A nanobody against a Mucilaginibacter helix-turn-helix regulator

The starting design is a 118-residue nanobody (VHH) directed at a helix-turn-helix transcriptional regulator from Mucilaginibacter. Every structure and binding outcome here is a computer prediction, not a measurement.

Target: MANHKKAEFAATDQDLSMVAKALSHPARIAIMRILAQHKHFTCGEIVEILPLAQPTVSHHLKELMDARLITVAIDGKKSLYDVNWPTWNRYTAQFENMLSAINNAEQKVG

Starting binder: QVQLVESGGGLVRPGGSLRLSCAASGSIDSIRLAGWYRQAPGKQRELVARILSSGTTYYADSVKGRFTISRDNAKNAVYLQMNSLKPEDTAVYYCNAWLLESLSYDYWGQGTQVTVSS

Here is the predicted structure of the unmutated complex.
């Protein structure tokens, strides 16, 4: 995301843009679905499921973490990834509000 | 087209045992990740156990020590041995699998009822 005009846009629009960018790759969508259904995965376990190289999976995990869609917890020597449910729930509510506002504008024009 | 078919459910008294089976049919090469989920009426579906192609397993805390997940790659089948069953285990049990042929899909069975009751 370009940050040069950050102050000119609403914070919710900036959040929506960040989430949309994070989800703009099918591998990242698959990772989110896996983590939503199967808790407490390591990167190595995700590599076992998806036919992607470990550096590619690590990159996708970093993109999702930067957007705060997932969290990492340390359990002994392992890094365990999970969905960041509070942030996910907030983002889906923001998307729903945006979609409703757009849909309502269609009704007024039509 | 891949279909997952669960079997082995039924009515059992508390303390009893059941063995659930999940067989994959159709065009299937390998199961990368398989799991058992359960859903009680009015509740969200929850993960019970999973097994990776490496044999690595995970169990929900509520079933650790009582349930064992296993797989038979030659038969394309996944099993859930359920021992020391409690009324709280009553639910529809679903098999779920991620297969080599698809990055974007997981597959679900239609479910098998397990009822633990006096």
């Amino acid at each position: 995301m370009a940050n040069h005009k950050k102050a000119e846009f609403a914070a919710t629009d900036q959040d929506l843009s960040m989430v949309a960018k994070a989800l703009s790759h099918p591998a990242r969508i698959a990772i989110m679905r896996i983590l939503a259904q199967h808790k407490h995965f390591t990167c190595g376990e995700i590599v076992e499921i998806l036919p992607l190289a470990q550096p590619t999976v690590s990159h996708h995990l970093k993109e999702l973490m930067d957007a705060r869609l997932i969290t990492v917890a340390i359990d002994g020597k392992k890094s365990l990834y999970d969905v960041n449910w509070p942030t996910w729930n907030r983002y889906t509510a923001q998307f729903e509000n945006m979609l409703s506002a757009i849909n309502n504008a269609e009704q007024k024009v039509g | 087209q891949v279909q997952l078919v669960e079997s082995g459910g039924g009515l059992v008294r508390p303390g009893g045992s059941l063995r659930l089976s999940c067989a994959a049919s159709g065009s299937i090469d390998s199961i990368r990740l398989a799991g058992w989920y359960r859903q009680a009426p009015g509740k969200q579906r929850e993960l019970v156990a999973r097994i990776l192609s490496s044999g690595t397993t995970y169990y929900a805390d509520s079933v650790k020590g009582r349930f064992t997940i296993s797989r038979d790659n030659a038969k394309n089948a996944v099993y859930l041995q359920m021992n020391s069953l409690k009324p709280e285990d009553t639910a529809v049990y679903y098999c779920n699998a991620w297969l080599l042929e698809s990055l974007s899909y997981d597959y679900w069975g239609q479910g098998t009822q397990v009822t633990v009751s006096s």

Numbering runs sequentially along each chain, with no antibody scheme. Target residues are labelled as such; all others are the binder's.

At the start, L33 in CDR1 rests on target H38, F41 and I49. In CDR2, R50 forms a salt bridge with target E45, L52 lies against target E45, E48 and I49, and S54 hydrogen-bonds to target E48. In CDR3, W98 covers target R33 and I34, while L103 reaches target L50 and P51. Framework Y37 hydrogen-bonds to target H38 and the backbone of target Q37.

Mutant 1. Predicted effect on affinity, R50Y+D106K: detrimental. The complex has no reliable pose. Tyrosine cannot keep the salt bridge from R50 to target E45, and lysine at 106 in CDR3 brings a positive charge near target R33. Either could contribute.

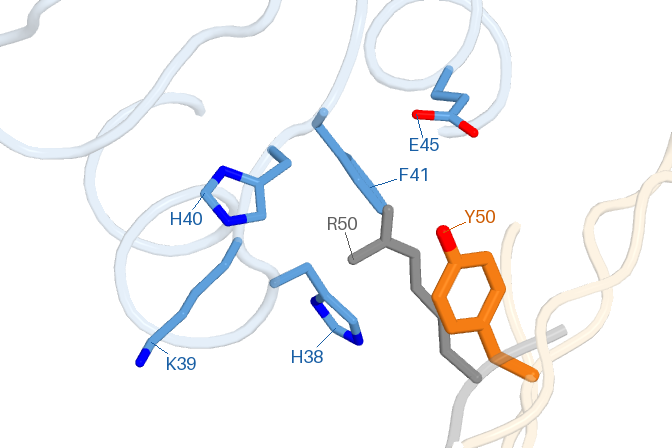
R50Y beside target H38, K39, H40, F41 and E45, with the old side chain gray, the new one orange and target residues blue. Each close-up shows one of several predicted models, with close polar atoms joined by dashes; the text counts only contacts that most of the models share.

Mutant 2. With L33P+Y58F+S104T, predicted affinity stays about where it was. The binder shifts: P33 meets target E48 and I49, F58 in CDR2 moves from target H40 to E45, and position 104 in CDR3 loses its backbone hydrogen bond to target R33. S54 also loses its bond to target E48. New contacts, including W98 on target F41, may compensate. The starting design stays.

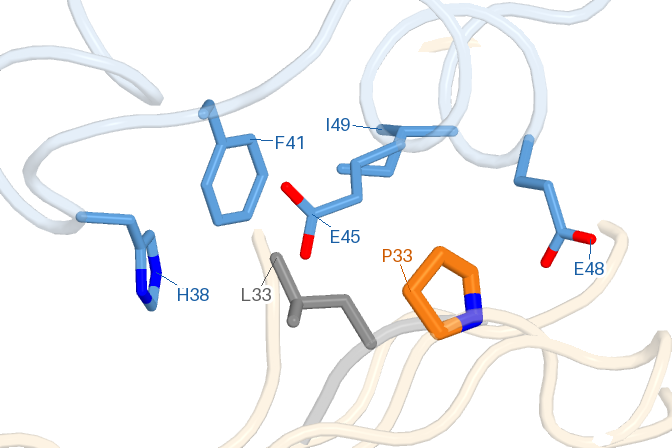
L33P with target H38, F41, E45, E48 and I49.

Mutant 3. The sequence containing R32E+L33H+S54A+D106T is predicted to bind more loosely. No dependable pose emerges. Possible causes are an acid at CDR1 position 32 near target E48, a polar ring replacing L33, and loss of the S54 hydroxyl.

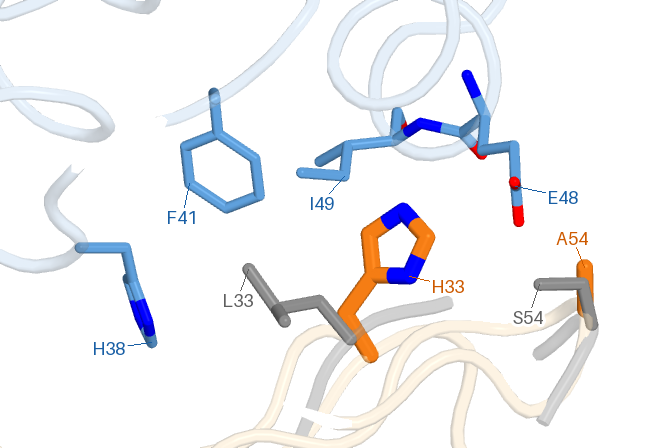
L33H and S54A laid onto the earlier pose, with target H38, F41, E48 and I49.

Mutant 4. The S53I+D106E variant, set against the running best, is a stronger predicted binder. Position 53 in CDR2 still only grazes target E48, as 106 does target R33 and Q37. L52 gains target F41 while L103 leaves target P51. These small changes do not clearly explain the gain. Both mutations carry forward.

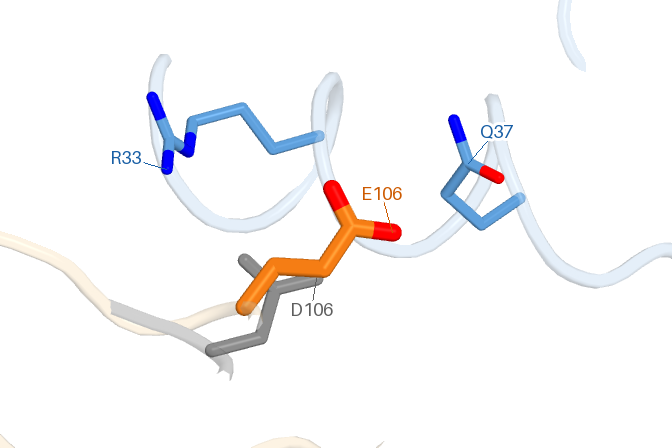
D106E with target R33 and Q37.

Mutant 5. T56K+W98F+Y105F leaves the modelled hold on the target tighter. In CDR2, K56 forms a salt bridge with target E45, which threonine hardly reached. F98 keeps target R33 and I34 and trades target I49 for Q37. Y105 only brushed target A30, but F105 settles against target A30, R33, I34, I49 and L50, a largely nonpolar patch that plausibly prefers a ring without a hydroxyl. E106 now pairs with target R33, and framework Y37 and W108 lean on target Q37. All three mutations are kept, and share the credit.

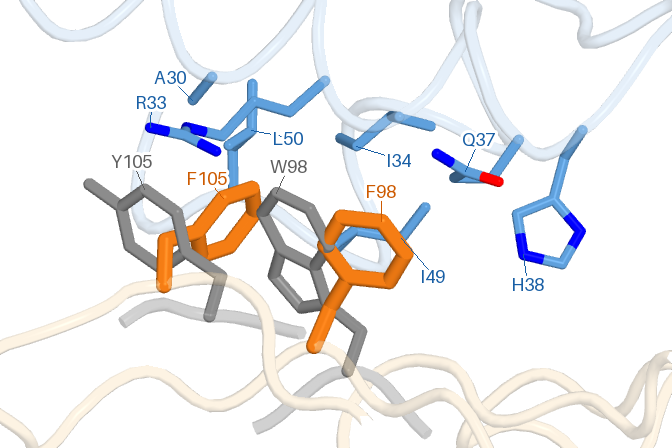
W98F and Y105F with target A30, R33, I34, Q37, H38, I49 and L50.

Mutant 6. Expected effect on affinity, Y58A+S102R: beneficial. Neither position 58 in CDR2 nor 102 in CDR3 has a lasting target contact before or after, so contacts offer no explanation. This becomes the running best.

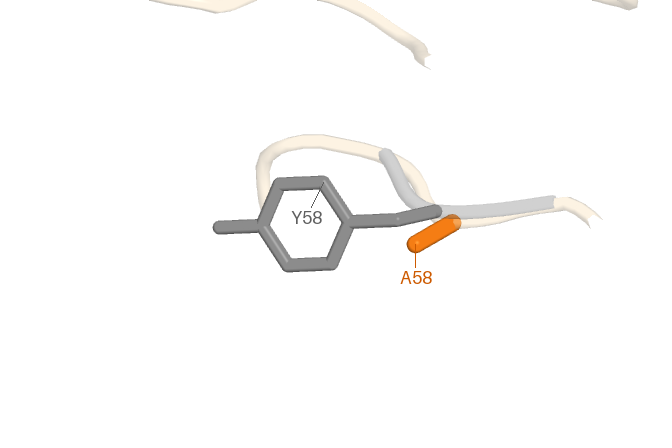
Y58A, with no target residue near enough to draw.

Mutant 7. With L33K+I53M+S54N+K56R, predicted affinity falls sharply. The pose becomes uncertain. Lysine puts a charge where leucine lay against target F41 and I49, a likely cost. The mutant also alters S54 and K56, the partners of target E48 and E45.

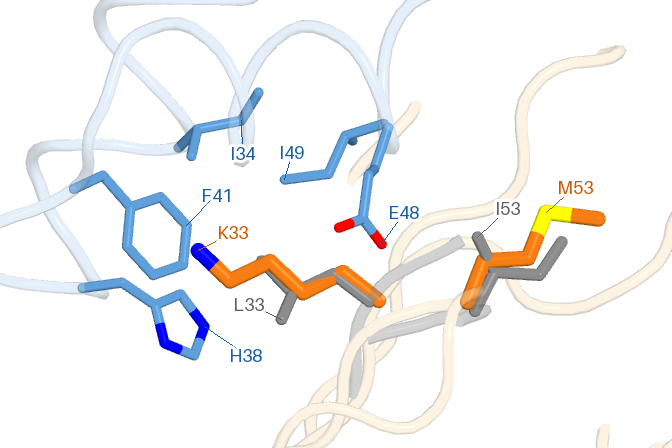
L33K and I53M laid onto the earlier pose, with target I34, H38, F41, E48 and I49.

Mutant 8. The sequence containing R32M+S54G+F98V+F105L is predicted to bind far more loosely. There is no reliable pose. R32 had come to bond with the backbone of target E48, and neither methionine nor the glycine at 54 has a side chain that donates hydrogen bonds. Valine and leucine may also cover the surface around target I34 less well than two rings.

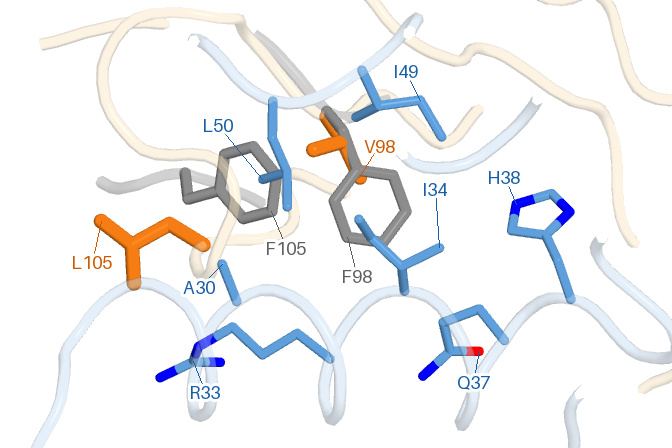
F105L and F98V laid onto the earlier pose, with target A30, R33, I34, Q37, H38, I49 and L50.

Mutant 9. The L33I+R50N+F98L+L100E variant is a much weaker predicted binder than the running best. It finds no convincing pose. It reshapes both residues lying on target H38 and F41, removes the ring at 98, and puts an acid where L100 in CDR3 met target P51. The costs cannot be separated.

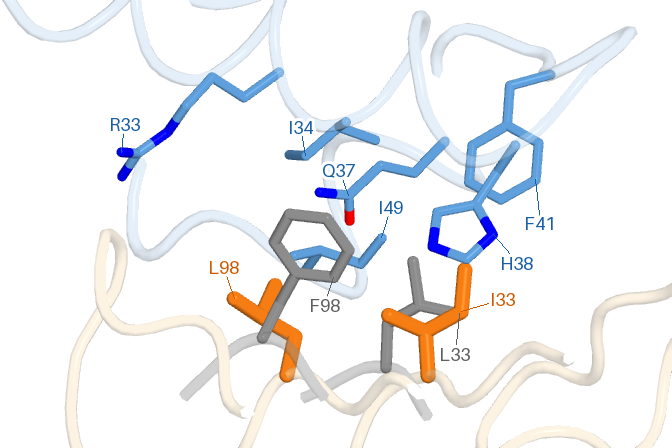
L33I and F98L with target R33, I34, Q37, H38, F41 and I49.

Mutant 10. I28V+D29S+R50S+S104E leaves the modelled hold tighter. R50, already without its salt bridge, lay on target H38 and F41 and bonded to the backbone of target K39; serine merely grazes target H38. Y37 gains a hydrogen bond to target Q37, perhaps because the smaller neighbour lets it settle. Positions 28 and 29 in CDR1, like 104, have no steady contact before or after. All four carry forward.

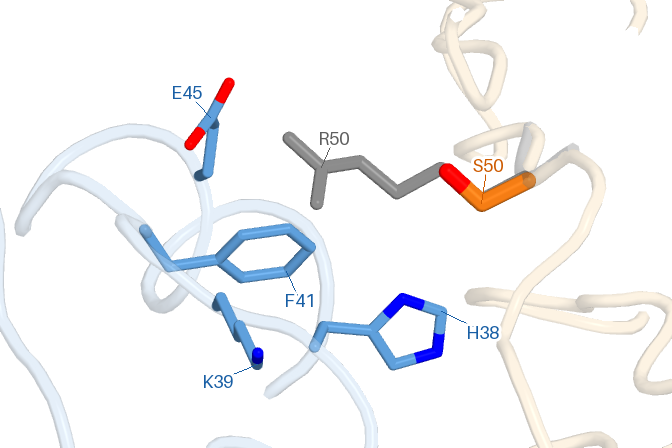
R50S with target H38, K39, F41 and E45.

Mutant 11. Predicted effect on affinity, L33N+S54T+K56M: strongly detrimental. No trustworthy pose remains. Methionine cannot form the salt bridge to target E45, and asparagine seems a poor match for target F41 and I49. Threonine keeps a hydroxyl but adds bulk beside target E48.

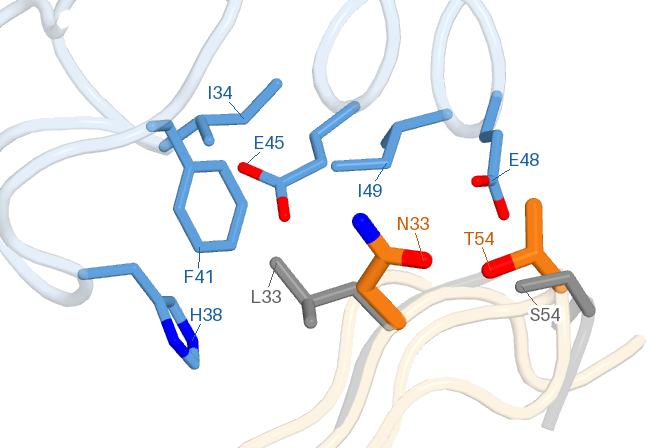
L33N and S54T laid onto the earlier pose, with target I34, H38, F41, E45, E48 and I49.

Mutant 12. With S50R+I53S+A58D+L99I, predicted affinity falls. Arginine recovers its contacts with target H38, K39 and F41, but Y37 loses its new bond to target Q37, and R32 switches from the backbone of target E48 to that of I49. Position 53 remains marginal, and 58 and 99 (CDR3) make no steady contact. The extra contacts at 50 may come at the expense of the fit elsewhere.

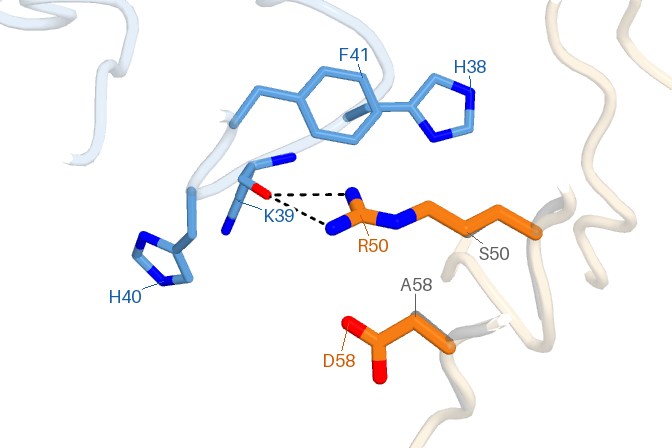
S50R and A58D with target H38, K39, H40 and F41.

Mutant 13. The sequence containing S50A+L52M+L100Y is predicted to bind far more loosely. A50 grazes target H38 as serine did, Y100 still meets target P51, and M52 exchanges target E48 for F41. Framework L47 loses target H38, and E106 loses a hydrogen bond to target Q37. These modest changes only partly account for so large a drop.

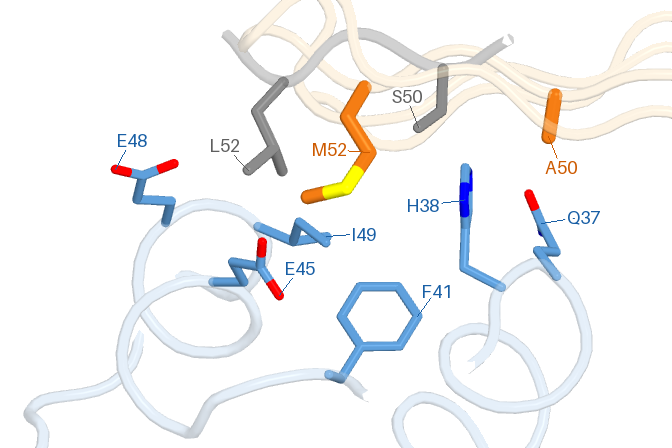
L52M and S50A with target Q37, H38, F41, E45, E48 and I49.

Mutant 14. The S50R+L100D variant is a much weaker predicted binder than the running best. Arginine again reaches target H38, K39 and F41, while D100 leaves target P51 and only skims target I49. A short acid probably replaces leucine poorly against proline, though the arginine may share the blame.

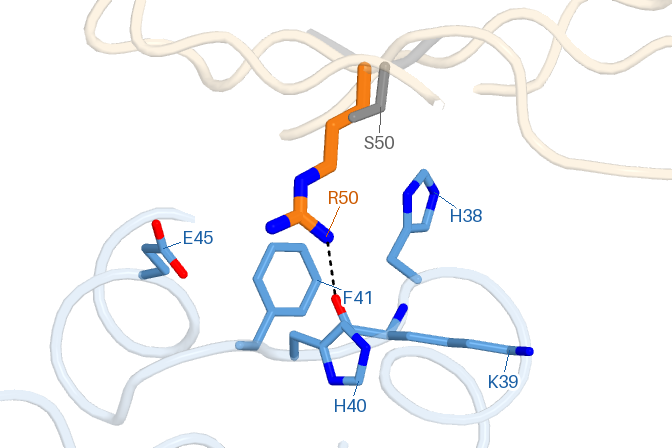
S50R with target H38, K39, H40, F41 and E45.

Mutant 15. L33I+A34L leaves the modelled hold far looser. The pose is no longer reliable, although both CDR1 residues remain nonpolar. Isoleucine branches closer to the backbone than leucine, and L34 adds bulk where alanine just reached target H38, so poor shape is a plausible cause.

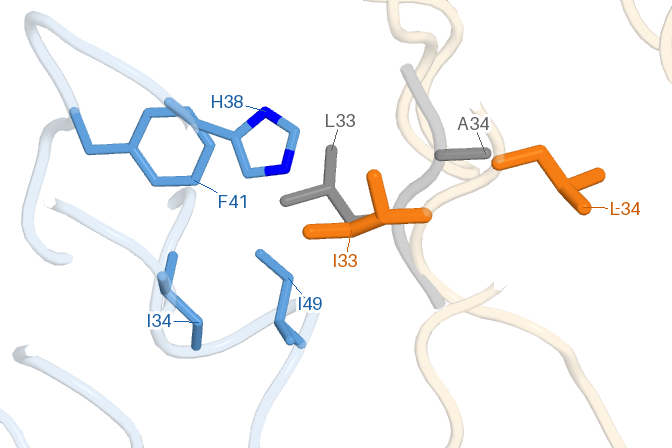
L33I and A34L with target I34, H38, F41 and I49.

Mutant 16. Expected effect on affinity, R32V+L33A+S50R+F105I: strongly detrimental. No clear pose results. Positions 32, 33 and 105 all touched target I49 and all shrink, which may leave it poorly covered. Valine also cannot keep the bond from R32 to the backbone of target E48.

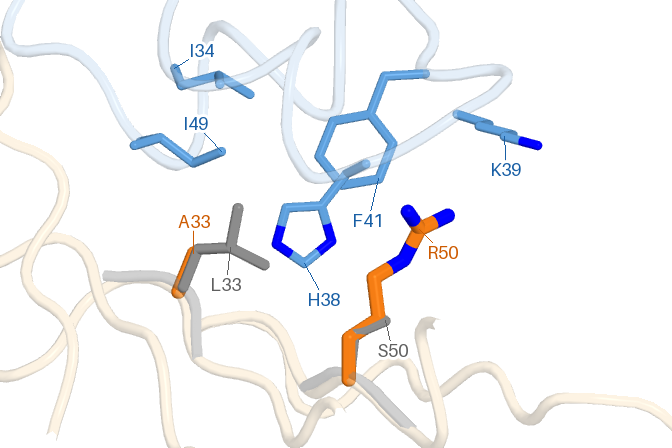
S50R and L33A laid onto the earlier pose, with target I34, H38, K39, F41 and I49.

Mutant 17. With L33Y+F98K, predicted affinity falls sharply. The binder has no dependable pose. Tyrosine may crowd target H38 and F41, while lysine replaces a ring on target I34 with a positive charge beside target R33.

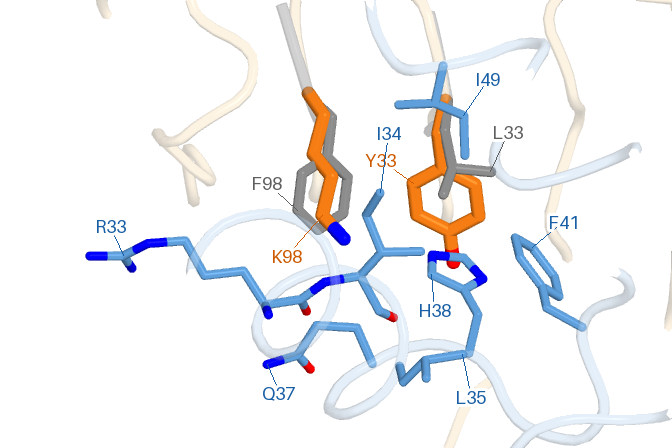
F98K and L33Y with target R33, I34, L35, Q37, H38, F41 and I49.

The best design overall is mutant 10, which carries I28V+D29S+R50S+S53I+T56K+Y58A+W98F+S102R+S104E+Y105F+D106E. It has a confidently modelled interface and is predicted to bind far better than the start.

Final binder: QVQLVESGGGLVRPGGSLRLSCAASGSVSSIRLAGWYRQAPGKQRELVASILISGKTAYADSVKGRFTISRDNAKNAVYLQMNSLKPEDTAVYYCNAFLLERLEFEYWGQGTQVTVSS

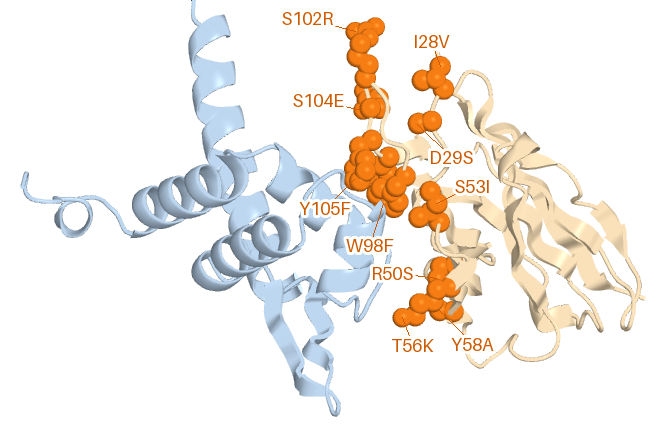
The final complex, with the target pale blue, the binder pale orange and side chains that differ from the start as orange spheres.

The predictions favor a nonpolar centre with matched polar groups around it, though mutations always came in groups, so each preference is an inference. Phenylalanines at 98 and 105 cover target I34 and its surroundings. L33 and L52 flank target I49, and L100 meets target P51. At the edges, K56 pairs with target E45 and E106 with target R33, while S54 and R32 hydrogen-bond to target E48. Framework Y37 and W108 hold target Q37, and L47 rests on target H38. Serine at 50 appears sufficient despite making little contact.

The predictions argue against replacing the rings at 98 and 105 with aliphatic side chains, putting an acid at 100, or bringing positive charge near target R33. Mutants that alter R32, S54 or K56 also fare worse. Leucine is the safest choice at 33: only the proline mutant keeps its predicted affinity, and it does so in a shifted pose.